# Interface mutations in a minibinder against the methyltransferase RsmD

The target is the 16S rRNA (guanine(966)-N(2))-methyltransferase RsmD from a Geminicoccaceae bacterium.

Target sequence: MTAPRIIAGRLKNRRVKVPEGNLIRPTAERMREALFSILGAEIEGARFLDLFAGSGAIGLEALSRGASTATFVEQDPAALAALRDTIRRLGVEREARVIGRDARNLGHAHDVFDLVYADPPYRSGLHATTLDGLRQGGWIDGNSLCVTERAAEEEVASCAGFMLVDDRRYGAGCVSFYRLI

Starting binder sequence: SSERIRRLFEANREQMALAVRAKGQPLLERNIEKLARAAGAERLAAYLEERRDEDPELREVYERFLAVVAR

Predicted structure:
Amino acid sequence: MTAPRIIAGRLKNRRVKVPEGNLIRPTAERMREALFSILGAEIEGARFLDLFAGSGAIGLEALSRGASTATFVEQDPAALAALRDTIRRLGVEREARVIGRDARNLGHAHDVFDLVYADPPYRSGLHATTLDGLRQGGWIDGNSLCVTERAAEEEVASCAGFMLVDDRRYGAGCVSFYRLI
Amino acid sequence: SSERIRRLFEANREQMALAVRAKGQPLLERNIEKLARAAGAERLAAYLEERRDEDPELREVYERFLAVVAR
Repeated sequence: MTAPRIIAGRLKNRRVKVPEGNLIRPTAERMREALFSILGAEIEGARFLDLFAGSGAIGLEALSRGASTATFVEQDPAALAALRDTIRRLGVEREARVIGRDARNLGHAHDVFDLVYADPPYRSGLHATTLDGLRQGGWIDGNSLCVTERAAEEEVASCAGFMLVDDRRYGAGCVSFYRLI
Repeated sequence: SSERIRRLFEANREQMALAVRAKGQPLLERNIEKLARAAGAERLAAYLEERRDEDPELREVYERFLAVVAR
């Protein structure tokens, strides 16, 4: 796979490091472009949370487009090292925070986030559990928008305590948009 | 498309039935408005009107959605 590039914003065309020997699949460039077009003005000033961050391409795109902060949750040591290196190389250390943790076991939040992106492994069945963890741990509030990614052949998840407010397909992948009820 | 509207409504079906019966759901109307904007308000209303009488257990859910969508 070609290393992902940042599509728009102050970091446009900068490359994101993909960890060596890592099984993490970066979100396709086309899907990232479409996602951020839909998010539009909601990015500006947002506190962004990138769950299952992998290379961090999604959270770094958010920073590039005007998010005030991006917090990255990732547990794989190679992915964490590559992500921290990319953050340093791009000069965004003051806006970026890396949490070396299992996104399936978030615990309690110190901050509330405006926008959340969750891209668990395809066909893992983790979407509802992840959203529930965000709700129970205080990672989101009634103004937050949660976005999940799935393979196109997977059914969209029904998530207790959330309303699905949009669902979009982009080739082999889909993104779903949830808000608290 | 018609399929996308079906997915959006069906995924919310159980949660909406519970939410409609609960008092103090300040986010419900906002979320319905956002869903209607994403799906297309006219198309969502047509979908809901076709199905309102087919599912009496969810009639209140359909009527609540239609009331918000028709604004």

All structures and changes in binding described here come from prediction, and none has been measured.

## Contacts along the target's C-terminal strands

Round 1 applies L8V/N31L to the starting design, the first incumbent. L8, on binder helix 1, lies against target L164, D166 and D167, while N31, on helix 2, contacts target M163 and R179 and hydrogen-bonds to the L180 backbone. The variant scores below the incumbent and is dropped. It cannot be placed reliably on the target, perhaps because valine has less reach or because leucine fits poorly at position 31.

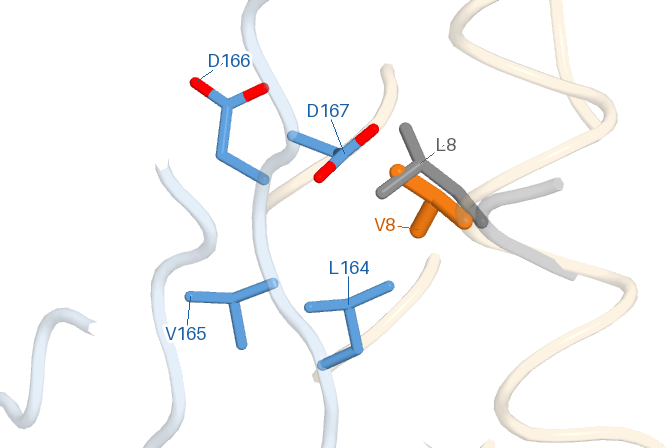
L8V near target L164, V165, D166 and D167, with the old side chain in gray, the new one in orange and target residues in blue. Here and below, any dashes link polar atoms that lie close in one sampled model; the text goes by what most predictions agree on, which may be fewer bonds.

Round 2 tests K34I alone, replacing a lysine that rests against target V165 and the similarly charged R179. The variant is predicted to bind more tightly and becomes the incumbent. Isoleucine keeps the same partners, so the gain probably comes from removing charge repulsion while preserving nonpolar contact.

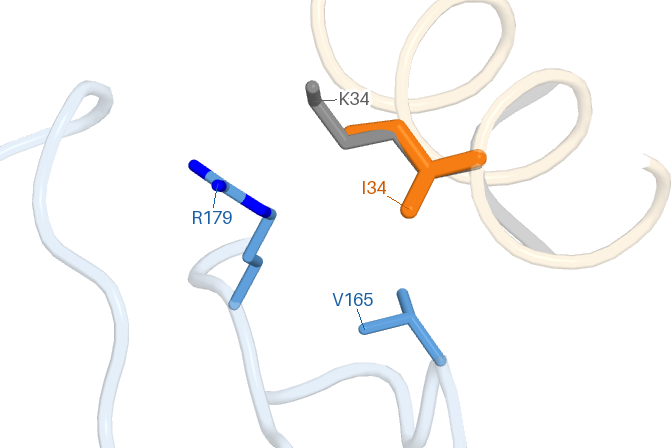
K34I beside target V165 and R179.

In round 3, L27M/R30Y changes a leucine touching target G142 and I181, and an arginine that hydrogen-bonds to the G142 backbone near the positive target R179. Predicted to bind more weakly, the variant is discarded. M27 loses target I181, and Y30 leans on target R179 without the backbone bond. These losses seem to outweigh a new contact from binder A19 to target I181 and a hydrogen bond from binder N31 to target R179.

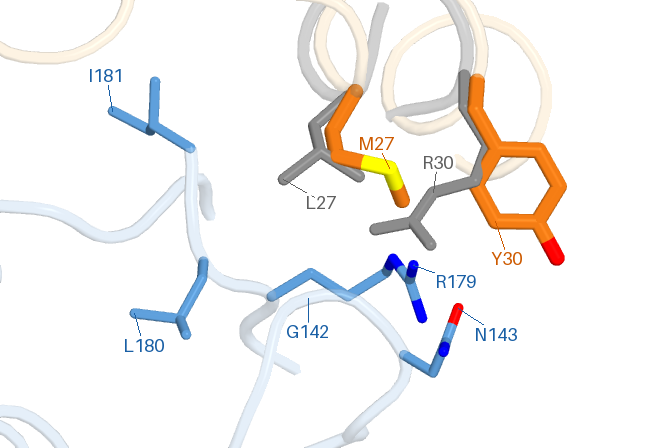
L27M/R30Y with target G142, R179 and I181.

Round 4 introduces Q25E/I34Y, where Q25 only grazes target I181 and I34 sits against target V165 and R179. The pair scores far below the incumbent and is not kept. No dependable binding mode emerges. Tyrosine may be too bulky for this site, although the added negative charge could also contribute.

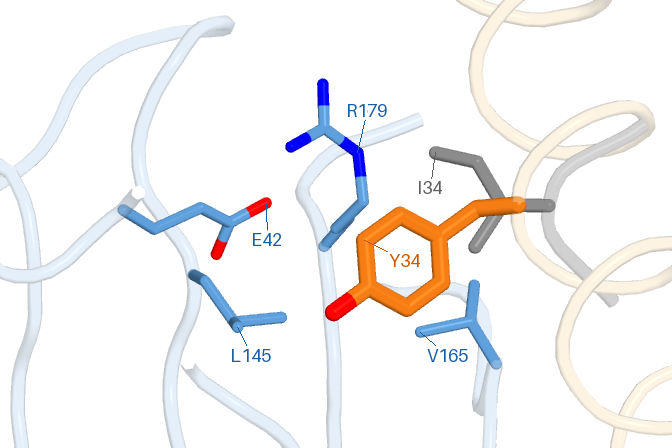
I34Y among target E42, L145, V165 and R179.

Round 5, L27Q/I34P, replaces the leucine next to target G142 and I181 and the isoleucine next to target V165 and R179. This variant is predicted to bind far more weakly, and the incumbent stands. The model cannot settle on a complex. Proline lacks the amide hydrogen that a helix needs and may distort helix 2, while glutamine makes a nonpolar contact polar.

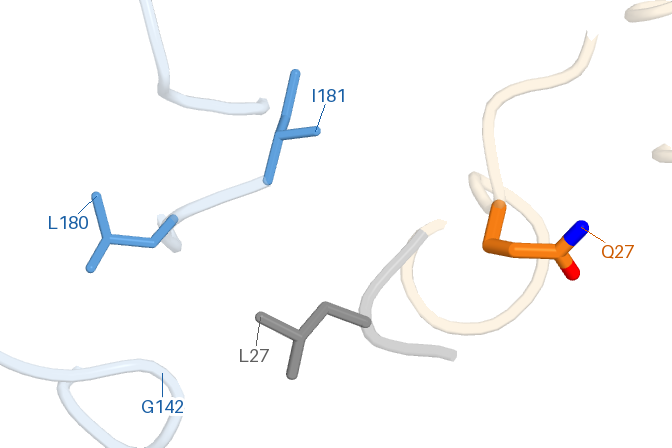
L27Q, laid onto the incumbent's pose, with target G142, L180 and I181.

## Helix 1 and the target backbone

Round 6 combines N12S/I34K. Binder N12 contacts target M163 and L164 and hydrogen-bonds to the L164 backbone, and binder I34 meets target V165 and R179. The variant scores far below the incumbent and is rejected, its position on the target uncertain. Restoring lysine undoes the gain of round 2, but the starting design forms an interface with that lysine present. This suggests a separate cost for serine, which may be too short to reach the target backbone.

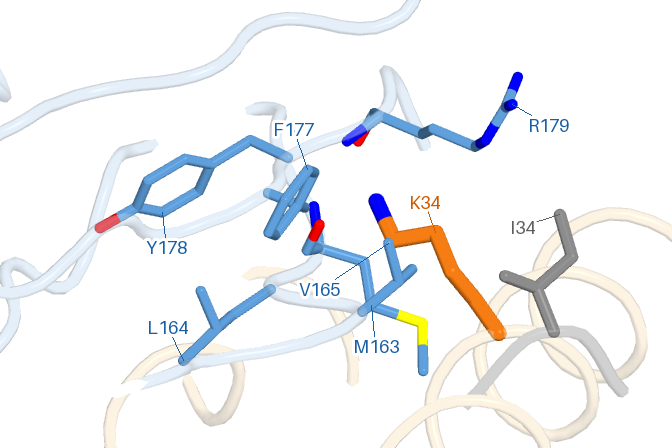
I34K, superposed on the incumbent's pose, with target M163, V165 and R179.

Round 7 makes Q15L/I32E. Q15 touches target C159, A160 and I181 and hydrogen-bonds to the G161 backbone, while I32 contacts target M163. Predicted binding is far weaker, so neither mutation is retained. With no trustworthy complex, either explanation remains open: the leucine side chain cannot form hydrogen bonds, and glutamate brings a charge up to a nonpolar methionine.

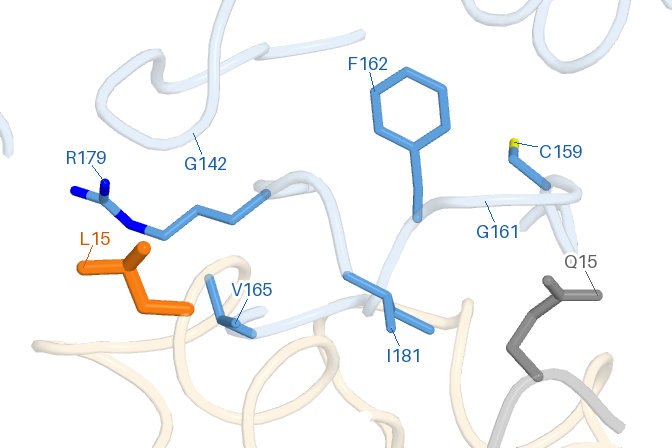
Q15L, laid onto the incumbent's pose, near target C159, G161, F162 and I181.

The single mutation of round 8 is A11P, at an alanine that touches target L164 and hydrogen-bonds through its own backbone to target S158. It scores about level with the incumbent and is not adopted. Proline keeps the bond and contacts target V156, S158 and L164, but binder R4 loses contact with target R168, as does binder L8 with target L164. The gains and losses plausibly cancel.

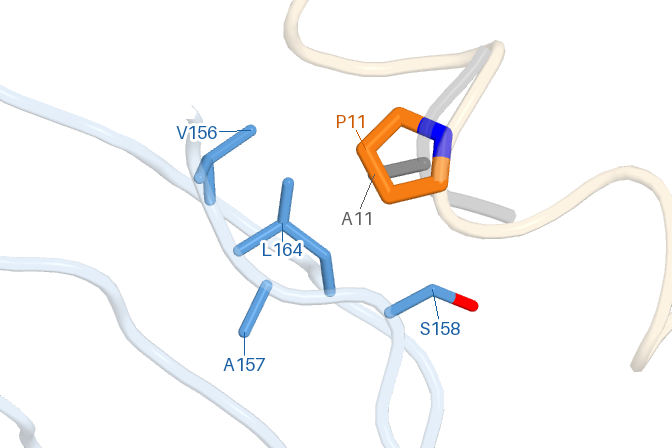
A11P with target V156, A157, S158 and L164.

Round 9 tries R7Q/A11L. Binder R7 forms a salt bridge with target D167 near the positive target R150, and A11 has the contacts just described. Scoring far below the incumbent, the pair is set aside. Its bound arrangement is unresolved. Leucine may crowd a space that accepts the more compact alanine and proline, and losing the salt bridge may add to the cost.

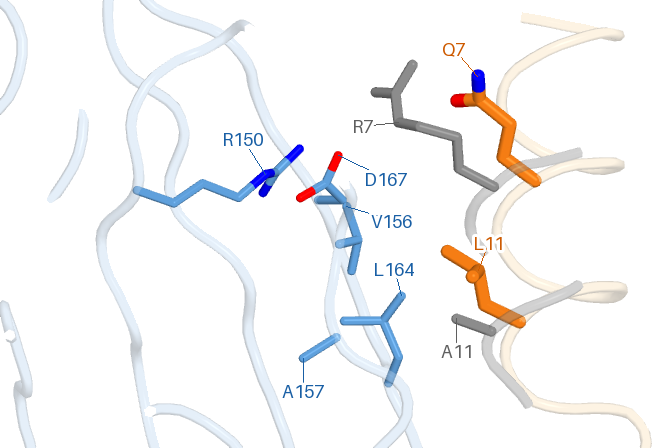
R7Q/A11L with target R150, V156, L164 and D167.

## The rim of the interface and the helices behind it

In round 10, A19S/V69A alters an alanine that brushes target I181 and a helix 4 valine with no lasting target contact. The variant is predicted to bind far more weakly and is dropped. The new residues make no further contact, but binder Q15 loses target A160 and binder F65 loses target M163. Altered packing within the binder could be responsible, although the contacts do not readily explain so large an effect.

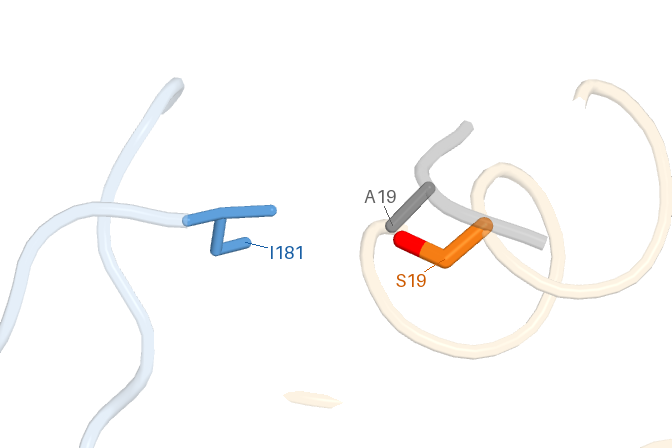
A19S next to target I181.

Round 11 introduces F9Y/E60R, on helices 1 and 4, where neither original residue consistently touches the target. The pair scores above the incumbent and takes its place. Y9 and R60 also stay off the target, yet the interface shifts. Binder Q15 gains hydrogen bonds to target S158 and the C159 backbone, and binder L8 trades target D166 for V165. Binder R7 loses both its bridge to target D167 and its proximity to target R150. The benefit appears indirect and cannot be assigned to either mutation.

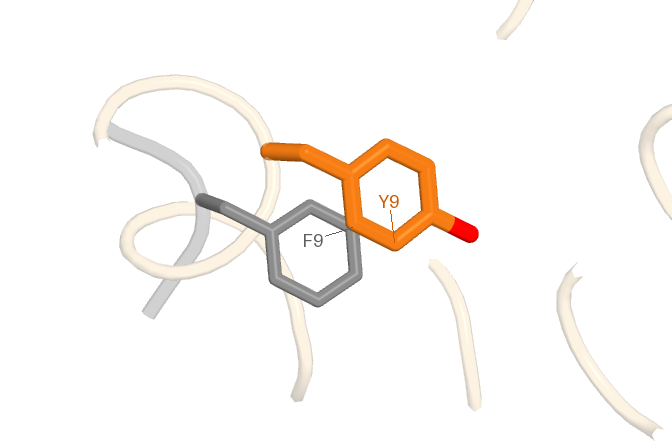
F9Y, with no target residue close enough to be drawn.

## The surface around target M163 and I181

Round 12 tests I34M/R37P. In the current incumbent, I34 rests on target M163 and I181, and R37 lies near the like charge of target R179. The variant scores far below it and is discarded. No reliable complex is obtained. A proline within helix 2 is the likelier cause, so the result says little about methionine at position 34.

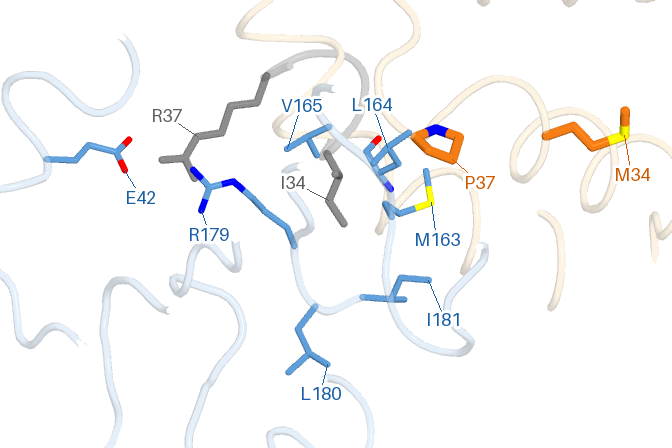
I34M/R37P, superposed on the incumbent's pose, with target E42, M163, V165, R179 and I181.

Round 13, E14H/L27R, changes residues that at this stage only skim target S158 and I181, respectively. The variant is predicted to bind more weakly, leaving the incumbent in place. Neither new side chain holds a target contact, and binder Q15 loses its hydrogen bond to target S158. Arginine may be a poor partner for the nonpolar I181, though its effect is not separated from that of histidine.

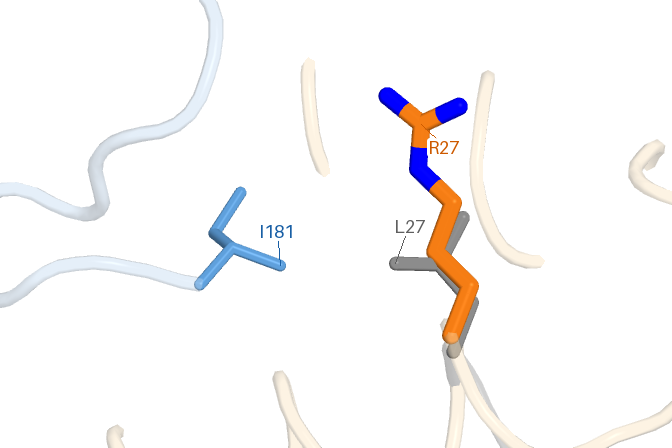
L27R shown with target I181.

Round 14 applies R4S/Q15R. R4 makes a salt bridge with target D166, while Q15 hydrogen-bonds to target S158 and the C159 backbone and touches target M163 and I181. The pair scores far below the incumbent and is not carried forward. Its placement is uncertain, but serine cannot keep the salt bridge, and arginine may be too long for the site that glutamine occupies.

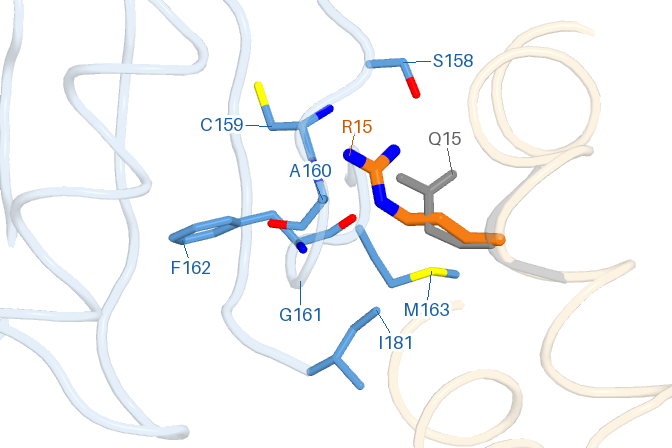
Q15R, laid onto the incumbent's pose, with target S158, C159, G161, M163 and I181.

Round 15 makes I5V/N31M. I5 has no persistent target contact, whereas N31 now sits against target M163 and I181. Predicted to bind more tightly, the variant becomes the incumbent. V5 remains off the target, and M31 keeps the same neighbours. Binder A11 and L27 regain target L164 and I181, respectively, while binder Q15 leaves target M163 and moves its hydrogen bonding from S158 and C159 to the G161 backbone. Flexible, nonpolar methionine plausibly suits this patch, though I5V may share the credit. The leucine of round 1 is also nonpolar, but it is branched, accompanies L8V and replaces an asparagine that is still hydrogen-bonded.

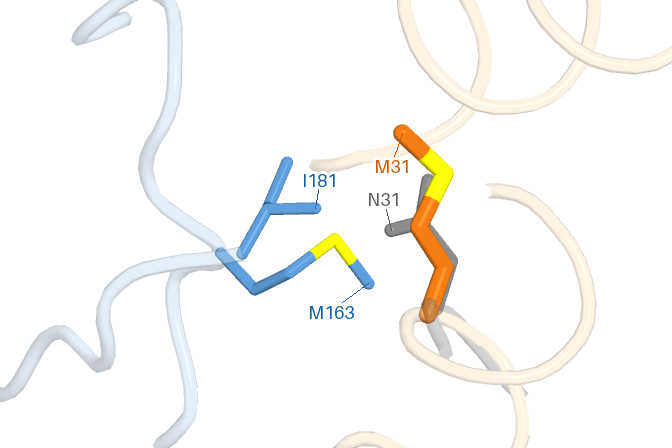
N31M beside target M163 and I181.

Round 16 tests P26E, at a helix 2 proline without regular target contact. Predicted binding is essentially unchanged, and the incumbent is retained. Glutamate does not engage the target either, which probably explains the neutral result.

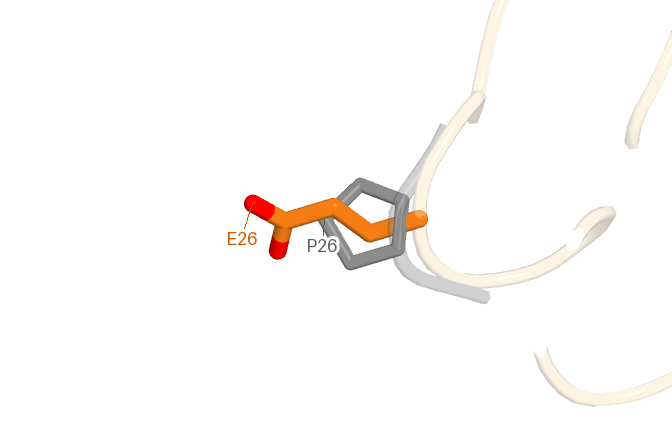
P26E, with no target residue near enough to be shown.

## The interface as a whole

The best design is the incumbent from round 15, carrying I5V/F9Y/N31M/K34I/E60R. It scores far above the starting design, and its interface is predicted with confidence.

Final binder sequence: SSERVRRLYEANREQMALAVRAKGQPLLERMIEILARAAGAERLAAYLEERRDEDPELRRVYERFLAVVAR

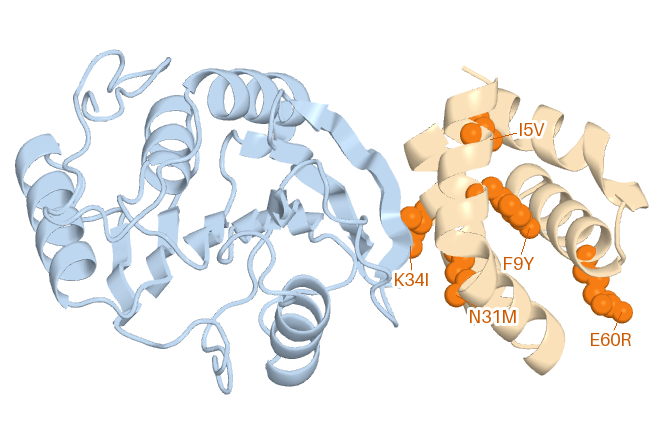
The final complex, with the target in pale blue, the binder in pale orange and the side chains that differ from the start as orange spheres.

The predictions favor a binder that covers the nonpolar patch of target M163, L164, V165 and I181. On helix 2, this means methionine at 31 and isoleucine at 34, flanked by L27 and A38. On helix 1, it means leucine at 8 and a compact residue at 11. Isoleucine over lysine at 34 is the only gain isolated by a single mutation, so the other preferences are more tentative.

Around that patch, the predictions favor polar side chains that reach the target backbone. Binder N12 bonds to target L164, binder Q15 to target G161 and F162, and binder R30 to target G142 and L180. Binder R4 and R37 add salt bridges to target D166 and E42, respectively, although R37 remains close to the positive target R179.

The lower-scoring variants argue against proline at binder position 34 or 37, lysine or a bulky ring at 34, polar or charged replacements at 27 and 32, and replacement of the hydrogen-bonding residues at 4, 12, 15 and 30. Positions away from the interface also deserve care, since mutations with little or no target contact can shift predicted binding in either direction.